Student: What surface does this antibody Fv cover on its target, a MoaF-related domain-containing protein from an uncultured Porphyromonas species?

The target sequence is: MQASDTTLVGKRLYLSFEGNTSVVEYLSHQQLYWFSKDSIHGEKEGRDTYNALHIEPHVFFVNWVERDGTTVSQILDLRERTCQAFITSNVYSVKKNARVTATLCGKITHIEDSVHLLFE

The starting Fv is: VH: EVQLVQSGAEVKKPGESLRISCKGSGYSSSYFLISWVRQMPGKGLEWMGRILVDDGETNYSPSFQGHVTLSADKSISTAYLQWSSLKASDTAIYYCARVRTPLKYAMSSWGQGTLVTVSS VL: DIQMTQSPSSLSASVGDRVTITCRASQSIRNYLNWYQQKPGKAPKLLIYAADKLQSGVPSRFSGRLSGTDFTLTISSLQPEDFATYYCQQSYKLPWTFGQGTKVEIK

Predicted complex (target, then binder):
């Protein structure tokens, strides 16, 4: 177990889901950067305020809301290198906004530690 | 493709103020991280600082801290570089460049440059 | 601050030559090293990011390599359009810094 596995701050995580790759960089205890790419919707990125719960020594529950109203909740296991994600988004309709949900299982393909040094 | 268009060349006298601009187009994200880079005549490239256009957060190179101001107007996707009092040594070409976090902060797209000439 | 030292400052080469430019970081920057090409009167152009990743649209004759804090840019067979000045730049720690540049001239 590496000492840095007990915090998300300063980490840059590379994530892979079916049809999607993403990068998440934890800039502070309150802010993260995210990047997402898939073949249908292309590339998106942002910086948002996040919430995190440290559930087990290597397991985090993370949540944030994106500018377009998309919500992202993730269970990250830094030891087993897995990510389970629950995503909600708006589907615009003539009669009303409808929320759709998706559950995704993916992998943490790479972790870079101490990335926060880029912002000091 | 992302395009960066800079304001035109300037001829100024020492002590005058100046603001030059860098307008981005061709991207759908409000996340827009811009570096400013100076190139003095016959010299190499110098990183001056960067700004996130979305919220105006800045980081300056120590060599330029207090000498220039970076600012932005996210409503028109524009970054600015400003001097309150120009010096003859400010004569240079100034580039803006879009920084891409997924490319490990490489500067992937560059403006055409703005020549600033400061002479008595 | 992290100093980036390029060598050589300039070189003369012929079309078809293999050209190698070296950049040394004053401390670890992992692979946060980018290479730019600049032709006279033009803005810099990104060639290589993350030490060894080729930017979209850049010819495959360009390649990058790292070993510790030593980084190299190689042009396997120099073309007429490759006569330019090349800069390395670290993006690991603020302030970001450039090497002093290497001018590649026709022999």
């Amino acid at each position: 177990m590496q000492a840095s596995d007990t915090t998300l701050v300063g980490k840059r995580l590379y994530l892979s889901f079916e049809g999607n790759t993403s990068v998440v960089e934890y800039l502070s205890h309150q802010q993260l950067y995210w990047f997402s790419k898939d073949s249908i919707h292309g590339e998106k990125e942002g910086r948002d305020t996040y919430n995190a719960l440290h559930i087990e020594p290597h397991v985090f529950f993370v949540n944030w809301v994106e500018r377009d109203g998309t919500t992202v909740s993730q269970i990250l296991d830094l030891r087993e290198r897995t990510c389970q994600a629950f995503i909600t988004s708006n589907v615009y309709s003539v009669k009303k906004n409808a929320r759709v949900t998706a559950t995704l299982c993916g992998k943490i393909t790479h972790i870079e530690d101490s990335v926060h040094l880029l912002f000091e | 493709e992302v395009q960066l268009v800079q304001s035109g060349a300037e001829v100024k006298k020492p002590g005058e103020s100046l603001r030059i601009s860098c307008k981005g187009s061709g991207y759908s994200s409000s996340y827009f991280l811009i570096s400013w880079v100076r190139q003095m005549p016959g010299k190499g490239l110098e990183w001056m600082g960067r700004i996130l256009v979305d919220d105006g957060e800045t980081n300056y190179s120590p060599s330029f801290q207090g000498h220039v101001t970076l600012s932005a107007d996210k409503s028109i996707s524009t970054a600015y570089l400003q001097w309150s009092s120009l010096k003859a040594s400010d004569t240079a070409i100034y580039y803006c460049a879009r920084v891409r976090t997924p490319l490990k902060y490489a500067m992937s797209s560059w403006g055409q440059g703005t020549l600033v000439t400061v002479s008595s | 601050d992290i100093q980036m030292t390029q060598s050589p400052s300039s070189l003369s080469a012929s079309v078809g030559d293999r050209v190698t430019i070296t950049c040394r970081a004053s401390q670890s920057i992992r692979n946060y090293l980018n290479w730019y090409q600049q032709k006279p009167g033009k803005a810099p152009k990104l060639l290589i990011y993350a030490a060894d990743k080729l930017q979209s649209g850049v010819p495959s004759r360009f390649s990058g390599r790292l070993s510790g804090t030593d980084f190299t840019l190689t042009i396997s067979s120099l073309q007429p359009e490759d006569f330019a000045t090349y800069y390395c730049q670290q993006s690991y720690k603020l302030p970001w810094t450039f090497g002093q540049g290497t001018k590649v001239e026709i022999k």

Tutor: It covers strands bearing charged and aromatic side chains, plus a loop near the target's C-terminus. All structures and binding outcomes here are computed, not measured. Numbering runs sequentially along each chain, without an antibody scheme. Each design mutates the best so far, called the parent.

Student: Does heavy-chain P102H do anything to binding at all?

Tutor: Yes, it strengthens predicted binding and gives us a new parent. In CDR-H3, proline rests against target Phe35. Histidine keeps that contact, adds target Tyr33, and forms a backbone hydrogen bond to target Arg12. An aromatic ring on a less constrained backbone probably suits this patch.

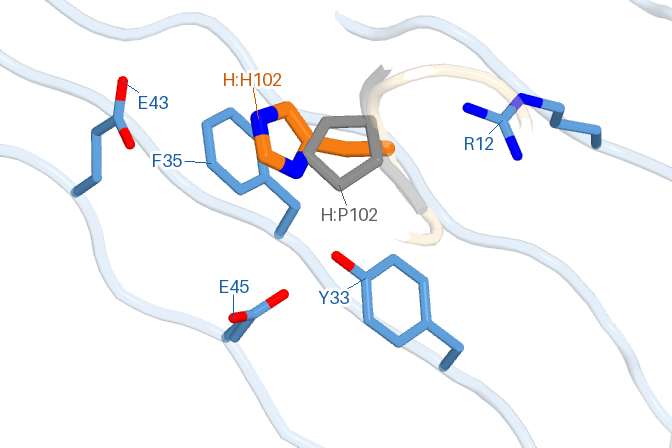
Heavy-chain P102H is shown near target Arg12, Tyr33 and Phe35, with the old side chain gray, the new one orange and target residues blue. Here and below, any dashes link polar atoms that lie close in one sampled model; only those that persist from model to model count as bonds in the text.

Student: Is heavy-chain L52F/Y105H a neutral change?

Tutor: No, it is predicted to be very detrimental, so the parent stays. In CDR-H2, Phe52 meets target Arg47 as leucine does. In CDR-H3, His105 loses tyrosine's hydrogen bond and packing with target Glu25, perhaps because it is shorter. Either mutation could contribute.

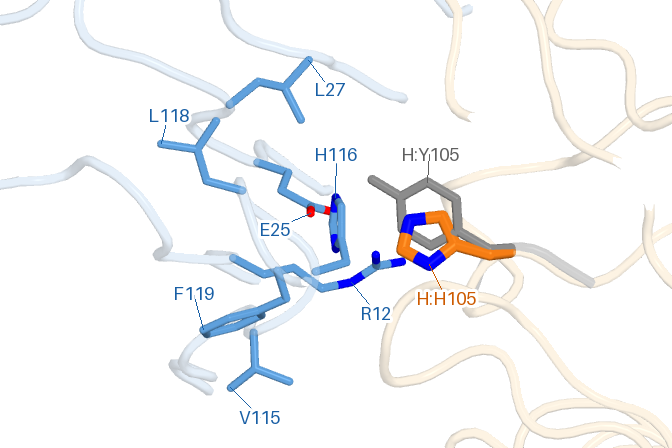
Heavy-chain Y105H is shown with target Arg12 and Glu25.

Student: Is binding lower or higher after light-chain R30L?

Tutor: Neither; it is modelled as essentially the same, and the parent stays. This CDR-L1 arginine hydrogen-bonds to the backbone of target Asp113, which leucine only grazes. That bond seems dispensable.

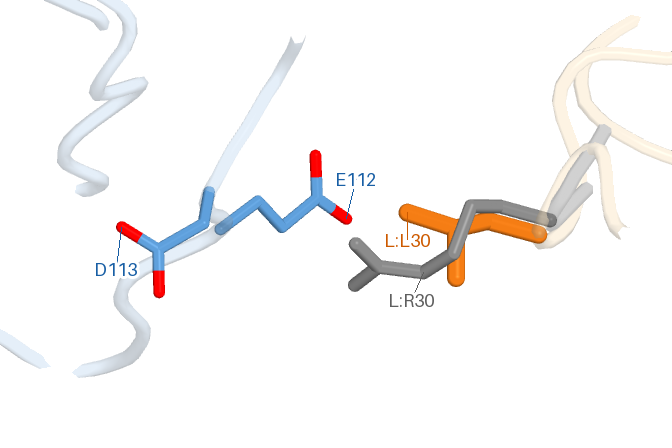
Light-chain R30L is shown with target Glu112 and Asp113.

Student: Does light-chain Y32K improve recognition of the target?

Tutor: No, predicted recognition worsens, so tyrosine stays. It hydrogen-bonds from CDR-L1 to target Glu112, whereas lysine hardly reaches Glu112 or Asp113. An opposite charge nearby apparently cannot replace a well-placed hydrogen bond.

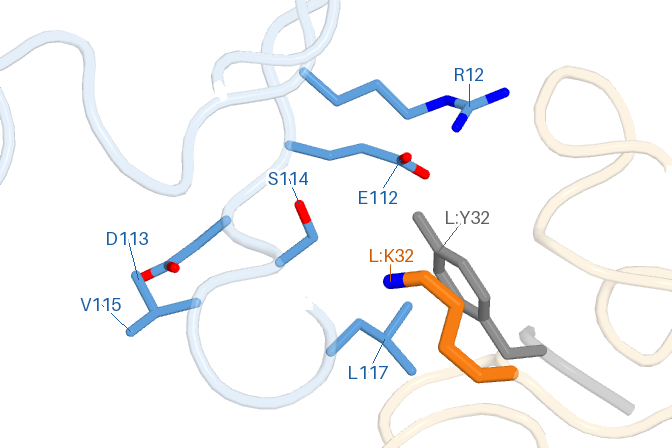
Light-chain Y32K is shown with target Glu112, Asp113 and Leu117.

Student: What's the verdict on heavy-chain H102T with light-chain Y92L?

Tutor: Unfavourable, with weaker predicted binding, so neither is kept. Heavy-chain Thr102 retains target Phe35 but loses Tyr33 and the backbone bond to Arg12. In CDR-L3, Leu92 gives up tyrosine's contact with target Val115. Losing either ring could explain the result.

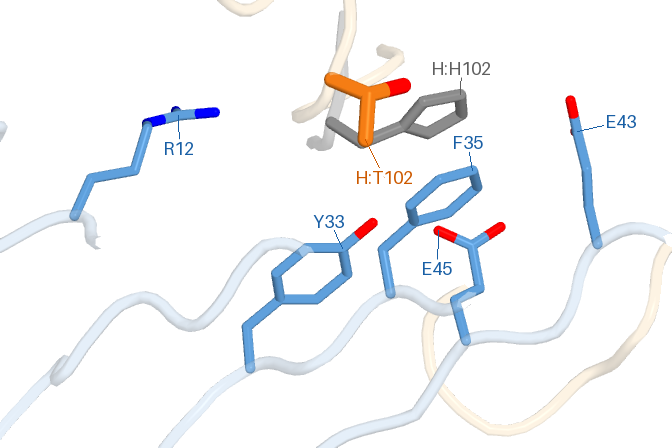
Heavy-chain H102T is shown with target Arg12, Tyr33 and Phe35.

Student: Does heavy-chain L52R/Y105F weaken binding?

Tutor: Yes, sharply in the prediction, and the pair is dropped. Heavy-chain Arg52 still lies against target Arg47, but now brings like charges together. Heavy-chain Phe105 lacks the hydroxyl that bonds to target Glu25 and contacts target Val115 and His116 instead. Repulsion and the missing bond are both plausible costs.

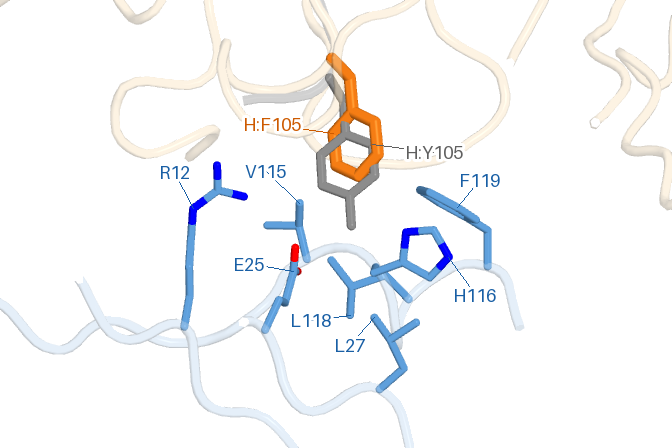
Heavy-chain Y105F is shown with target Glu25, Val115 and His116.

Student: Does heavy-chain E57L/T101V do anything to binding?

Tutor: Yes, it strengthens modelled binding, and this design becomes the parent. In CDR-H2, Leu57 surrenders a salt bridge to target Arg47 but stays against Phe119. In CDR-H3, Val101 keeps the backbone bond to target Arg12 and the contact with Tyr33, adding Glu25. Nonpolar side chains may suit these aromatic neighbours better. Heavy-chain Arg50 also gains a hydrogen bond to the backbone of target Leu117.

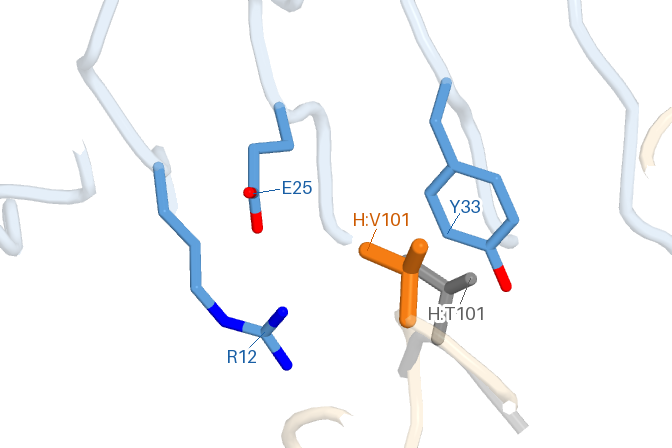
Heavy-chain T101V is shown with target Arg12, Glu25 and Tyr33.

Student: Is heavy-chain S30A with light-chain Y32K neutral for binding?

Tutor: No, the predicted loss is large, and the parent stands. In CDR-H1, alanine removes serine's hydrogen bond to the backbone of target Arg47 and most of its contact with Arg67. Light-chain Lys32 again loses the bond to target Glu112. That mutation is harmful alone on an earlier parent, so alanine's share is uncertain.

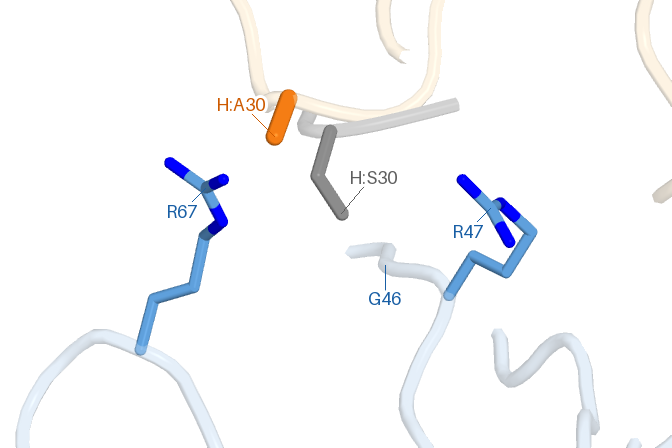
Heavy-chain S30A is shown with target Gly46, Arg47 and Arg67.

Student: Is binding lower or higher after heavy-chain L52D/V101M?

Tutor: Neither; the prediction is about the same, so the parent remains. Heavy-chain Asp52 trades packing against target Phe119 for a salt bridge to Arg47. Heavy-chain Met101 keeps target Arg12 and Tyr33 but loses Glu25. The Fv shifts and sheds other contacts with target Phe119, so gains and losses may cancel.

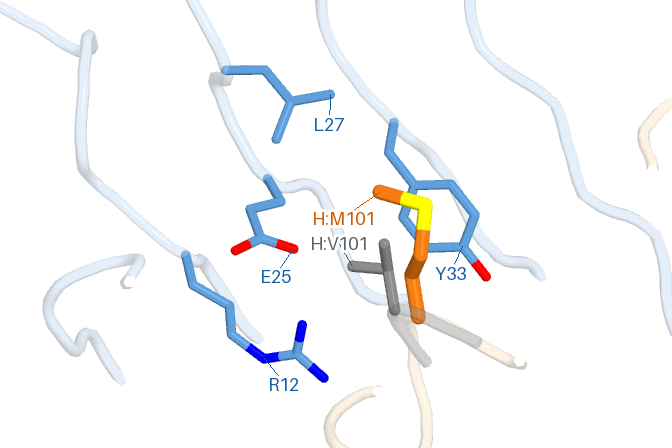
Heavy-chain V101M is shown with target Arg12, Glu25, Leu27 and Tyr33.

Student: Does heavy-chain L57F/V101M improve recognition?

Tutor: No, predicted recognition worsens greatly, and both are discarded. Heavy-chain Phe57 still meets target Phe119, while Met101 again loses target Glu25. The Fv shifts, and heavy-chain Leu33 and Asn59 lose hold of target Phe119. The larger ring may crowd that spot, though methionine's role is not separated out.

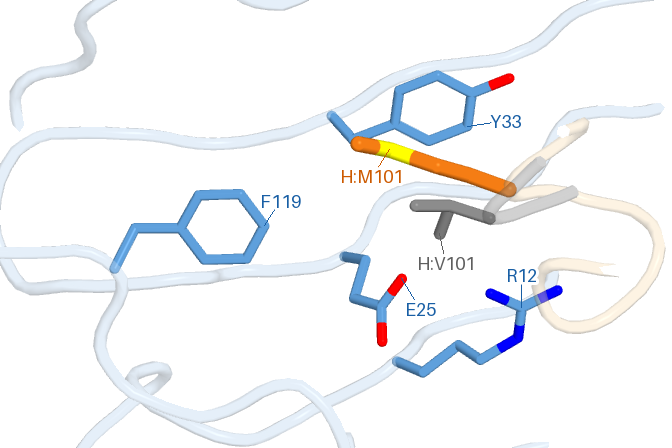
Heavy-chain V101M is shown with target Glu25, Tyr33 and Phe119.

Student: What's the verdict on heavy-chain S29N/Y105A?

Tutor: Unfavourable: computed binding weakens, so neither carries forward. In CDR-H1, Asn29 turns a glancing contact into a hydrogen bond to the backbone of target Glu45. Heavy-chain Ala105 touches target Leu118 but abandons Glu25 and Leu117. The Fv also moves, and light-chain Tyr32 loses its bond to target Glu112. These losses seem to outweigh the gains.

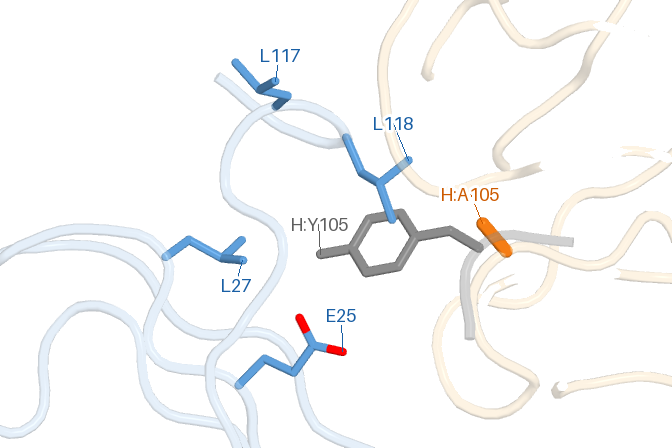
Heavy-chain Y105A is shown with target Glu25, Leu117 and Leu118.

Student: Does heavy-chain F32L with light-chain R30L weaken binding?

Tutor: No, it is predicted to strengthen it, making this the parent. Heavy-chain position 32, in CDR-H1, has no consistent target contact before or after. Light-chain position 30 merely loses faint contact with target Glu112 and Asp113. The contacts do not explain the gain.

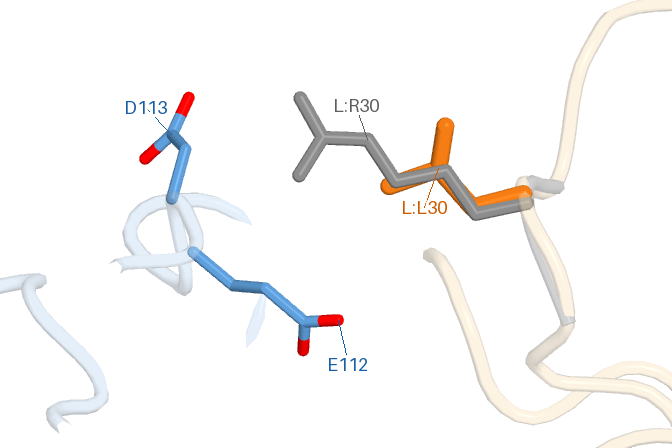
Light-chain R30L is shown beside target Glu112 and Asp113.

Student: Does heavy-chain D54G/R100P affect binding at all?

Tutor: Yes, it weakens predicted binding, so the parent stays. Position 54 in CDR-H2 only brushes target Arg47 either way. In CDR-H3, proline removes arginine's salt bridge to target Glu45. That is a likely cost, although glycine and proline could also alter loop flexibility.

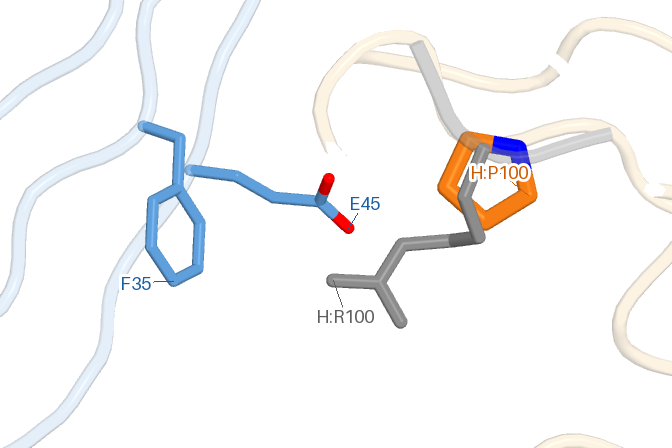
Heavy-chain R100P is shown with target Phe35 and Glu45.

Student: Is heavy-chain L57V/K104Y a neutral change?

Tutor: No, it is modelled as strongly detrimental and is not kept. The shorter heavy-chain Val57 scarcely reaches target Phe119. In CDR-H3, Tyr104 hydrogen-bonds to target Tyr14 and Glu112 but cannot reproduce lysine's salt bridge to Glu112. Lost reach and lost charge may both matter.

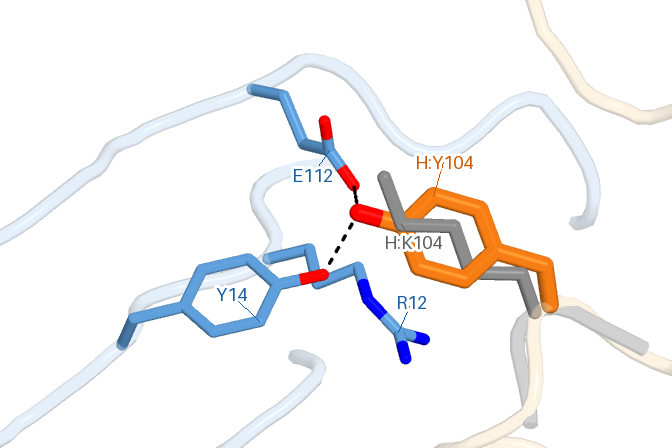
Heavy-chain K104Y is shown with target Arg12, Tyr14 and Glu112.

Student: Is binding lower or higher after heavy-chain R98N/R100K?

Tutor: Neither; expected binding is essentially unchanged, and the parent remains. Both CDR-H3 arginines form salt bridges to target Glu45. Heavy-chain Asn98 lets go while Lys100 keeps its bridge, suggesting that one positive partner can suffice.

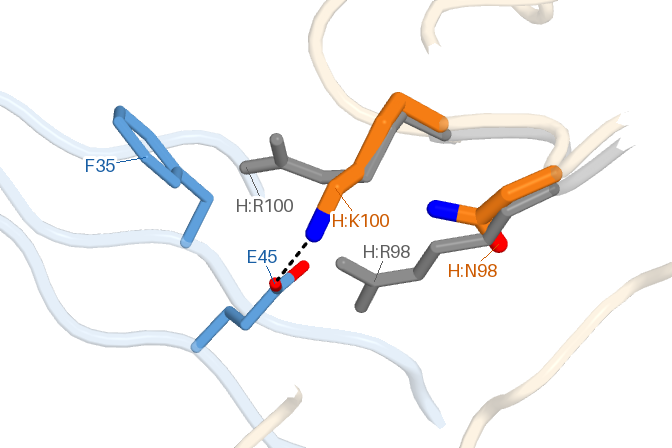
Heavy-chain R98N/R100K is shown with target Phe35 and Glu45.

Student: Does heavy-chain D55L/V101I improve recognition?

Tutor: Yes, predicted recognition improves, and both are kept. In CDR-H2, Leu55 exchanges a salt bridge to target Arg47 for packing against Gln31 and Arg47. Heavy-chain Ile101 retains target Arg12 and Tyr33 and contacts Leu27 in place of Glu25. Added nonpolar packing plausibly helps, but neither mutation can take sole credit.

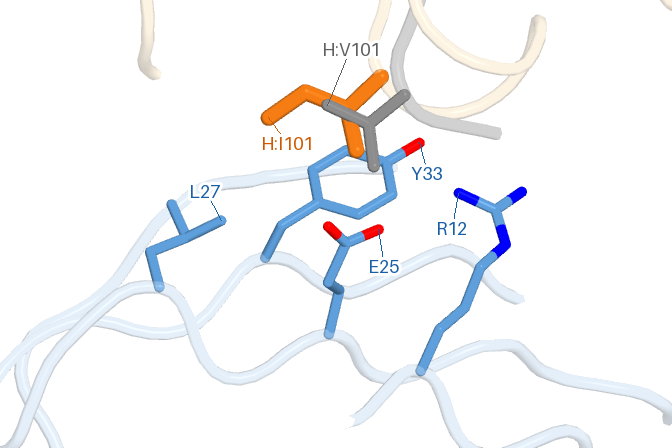
Heavy-chain V101I is shown with target Arg12, Glu25, Leu27 and Tyr33.

Student: Which design is best overall?

Tutor: This one, with predicted binding far better than the start. It carries heavy-chain F32L/D55L/E57L/T101I/P102H and light-chain R30L.

Its sequence is: VH: EVQLVQSGAEVKKPGESLRISCKGSGYSSSYLLISWVRQMPGKGLEWMGRILVDLGLTNYSPSFQGHVTLSADKSISTAYLQWSSLKASDTAIYYCARVRIHLKYAMSSWGQGTLVTVSS VL: DIQMTQSPSSLSASVGDRVTITCRASQSILNYLNWYQQKPGKAPKLLIYAADKLQSGVPSRFSGRLSGTDFTLTISSLQPEDFATYYCQQSYKLPWTFGQGTKVEIK

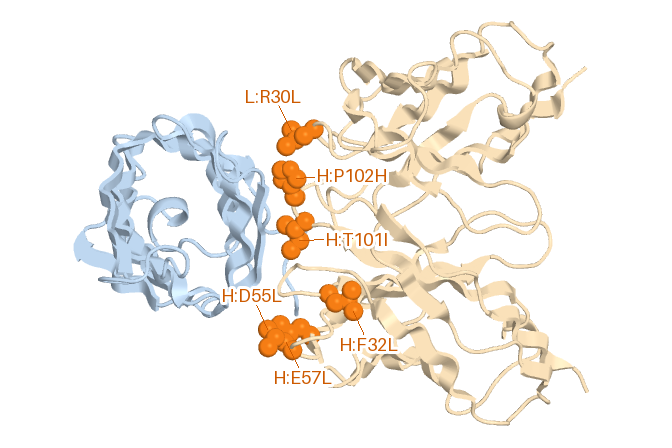
The final complex shows the target in pale blue and the binder in pale orange, with side chains that differ from the start as orange spheres.

Student: What does this target want from a binder?

Tutor: The predictions favor well-fitted packing. On the heavy chain, that means isoleucine at 101 against target Leu27 and Tyr33, histidine at 102 against target Tyr33 and Phe35, leucine at 55 beside target Gln31 and Arg47, and leucine at 57 on target Phe119.

They also favor keeping particular polar partners: light-chain Tyr32 and heavy-chain Lys104 for target Glu112, heavy-chain Tyr105 for target Glu25, heavy-chain Ser30 for the backbone of target Arg47, and a positive residue at heavy-chain 100 for target Glu45.

They argue against lysine at light-chain 32 and, on the heavy chain, against arginine at 52, valine or phenylalanine at 57, and replacing Tyr105. Most of this rests on paired mutations, so the clearest single-position evidence is for heavy-chain His102 and light-chain Tyr32.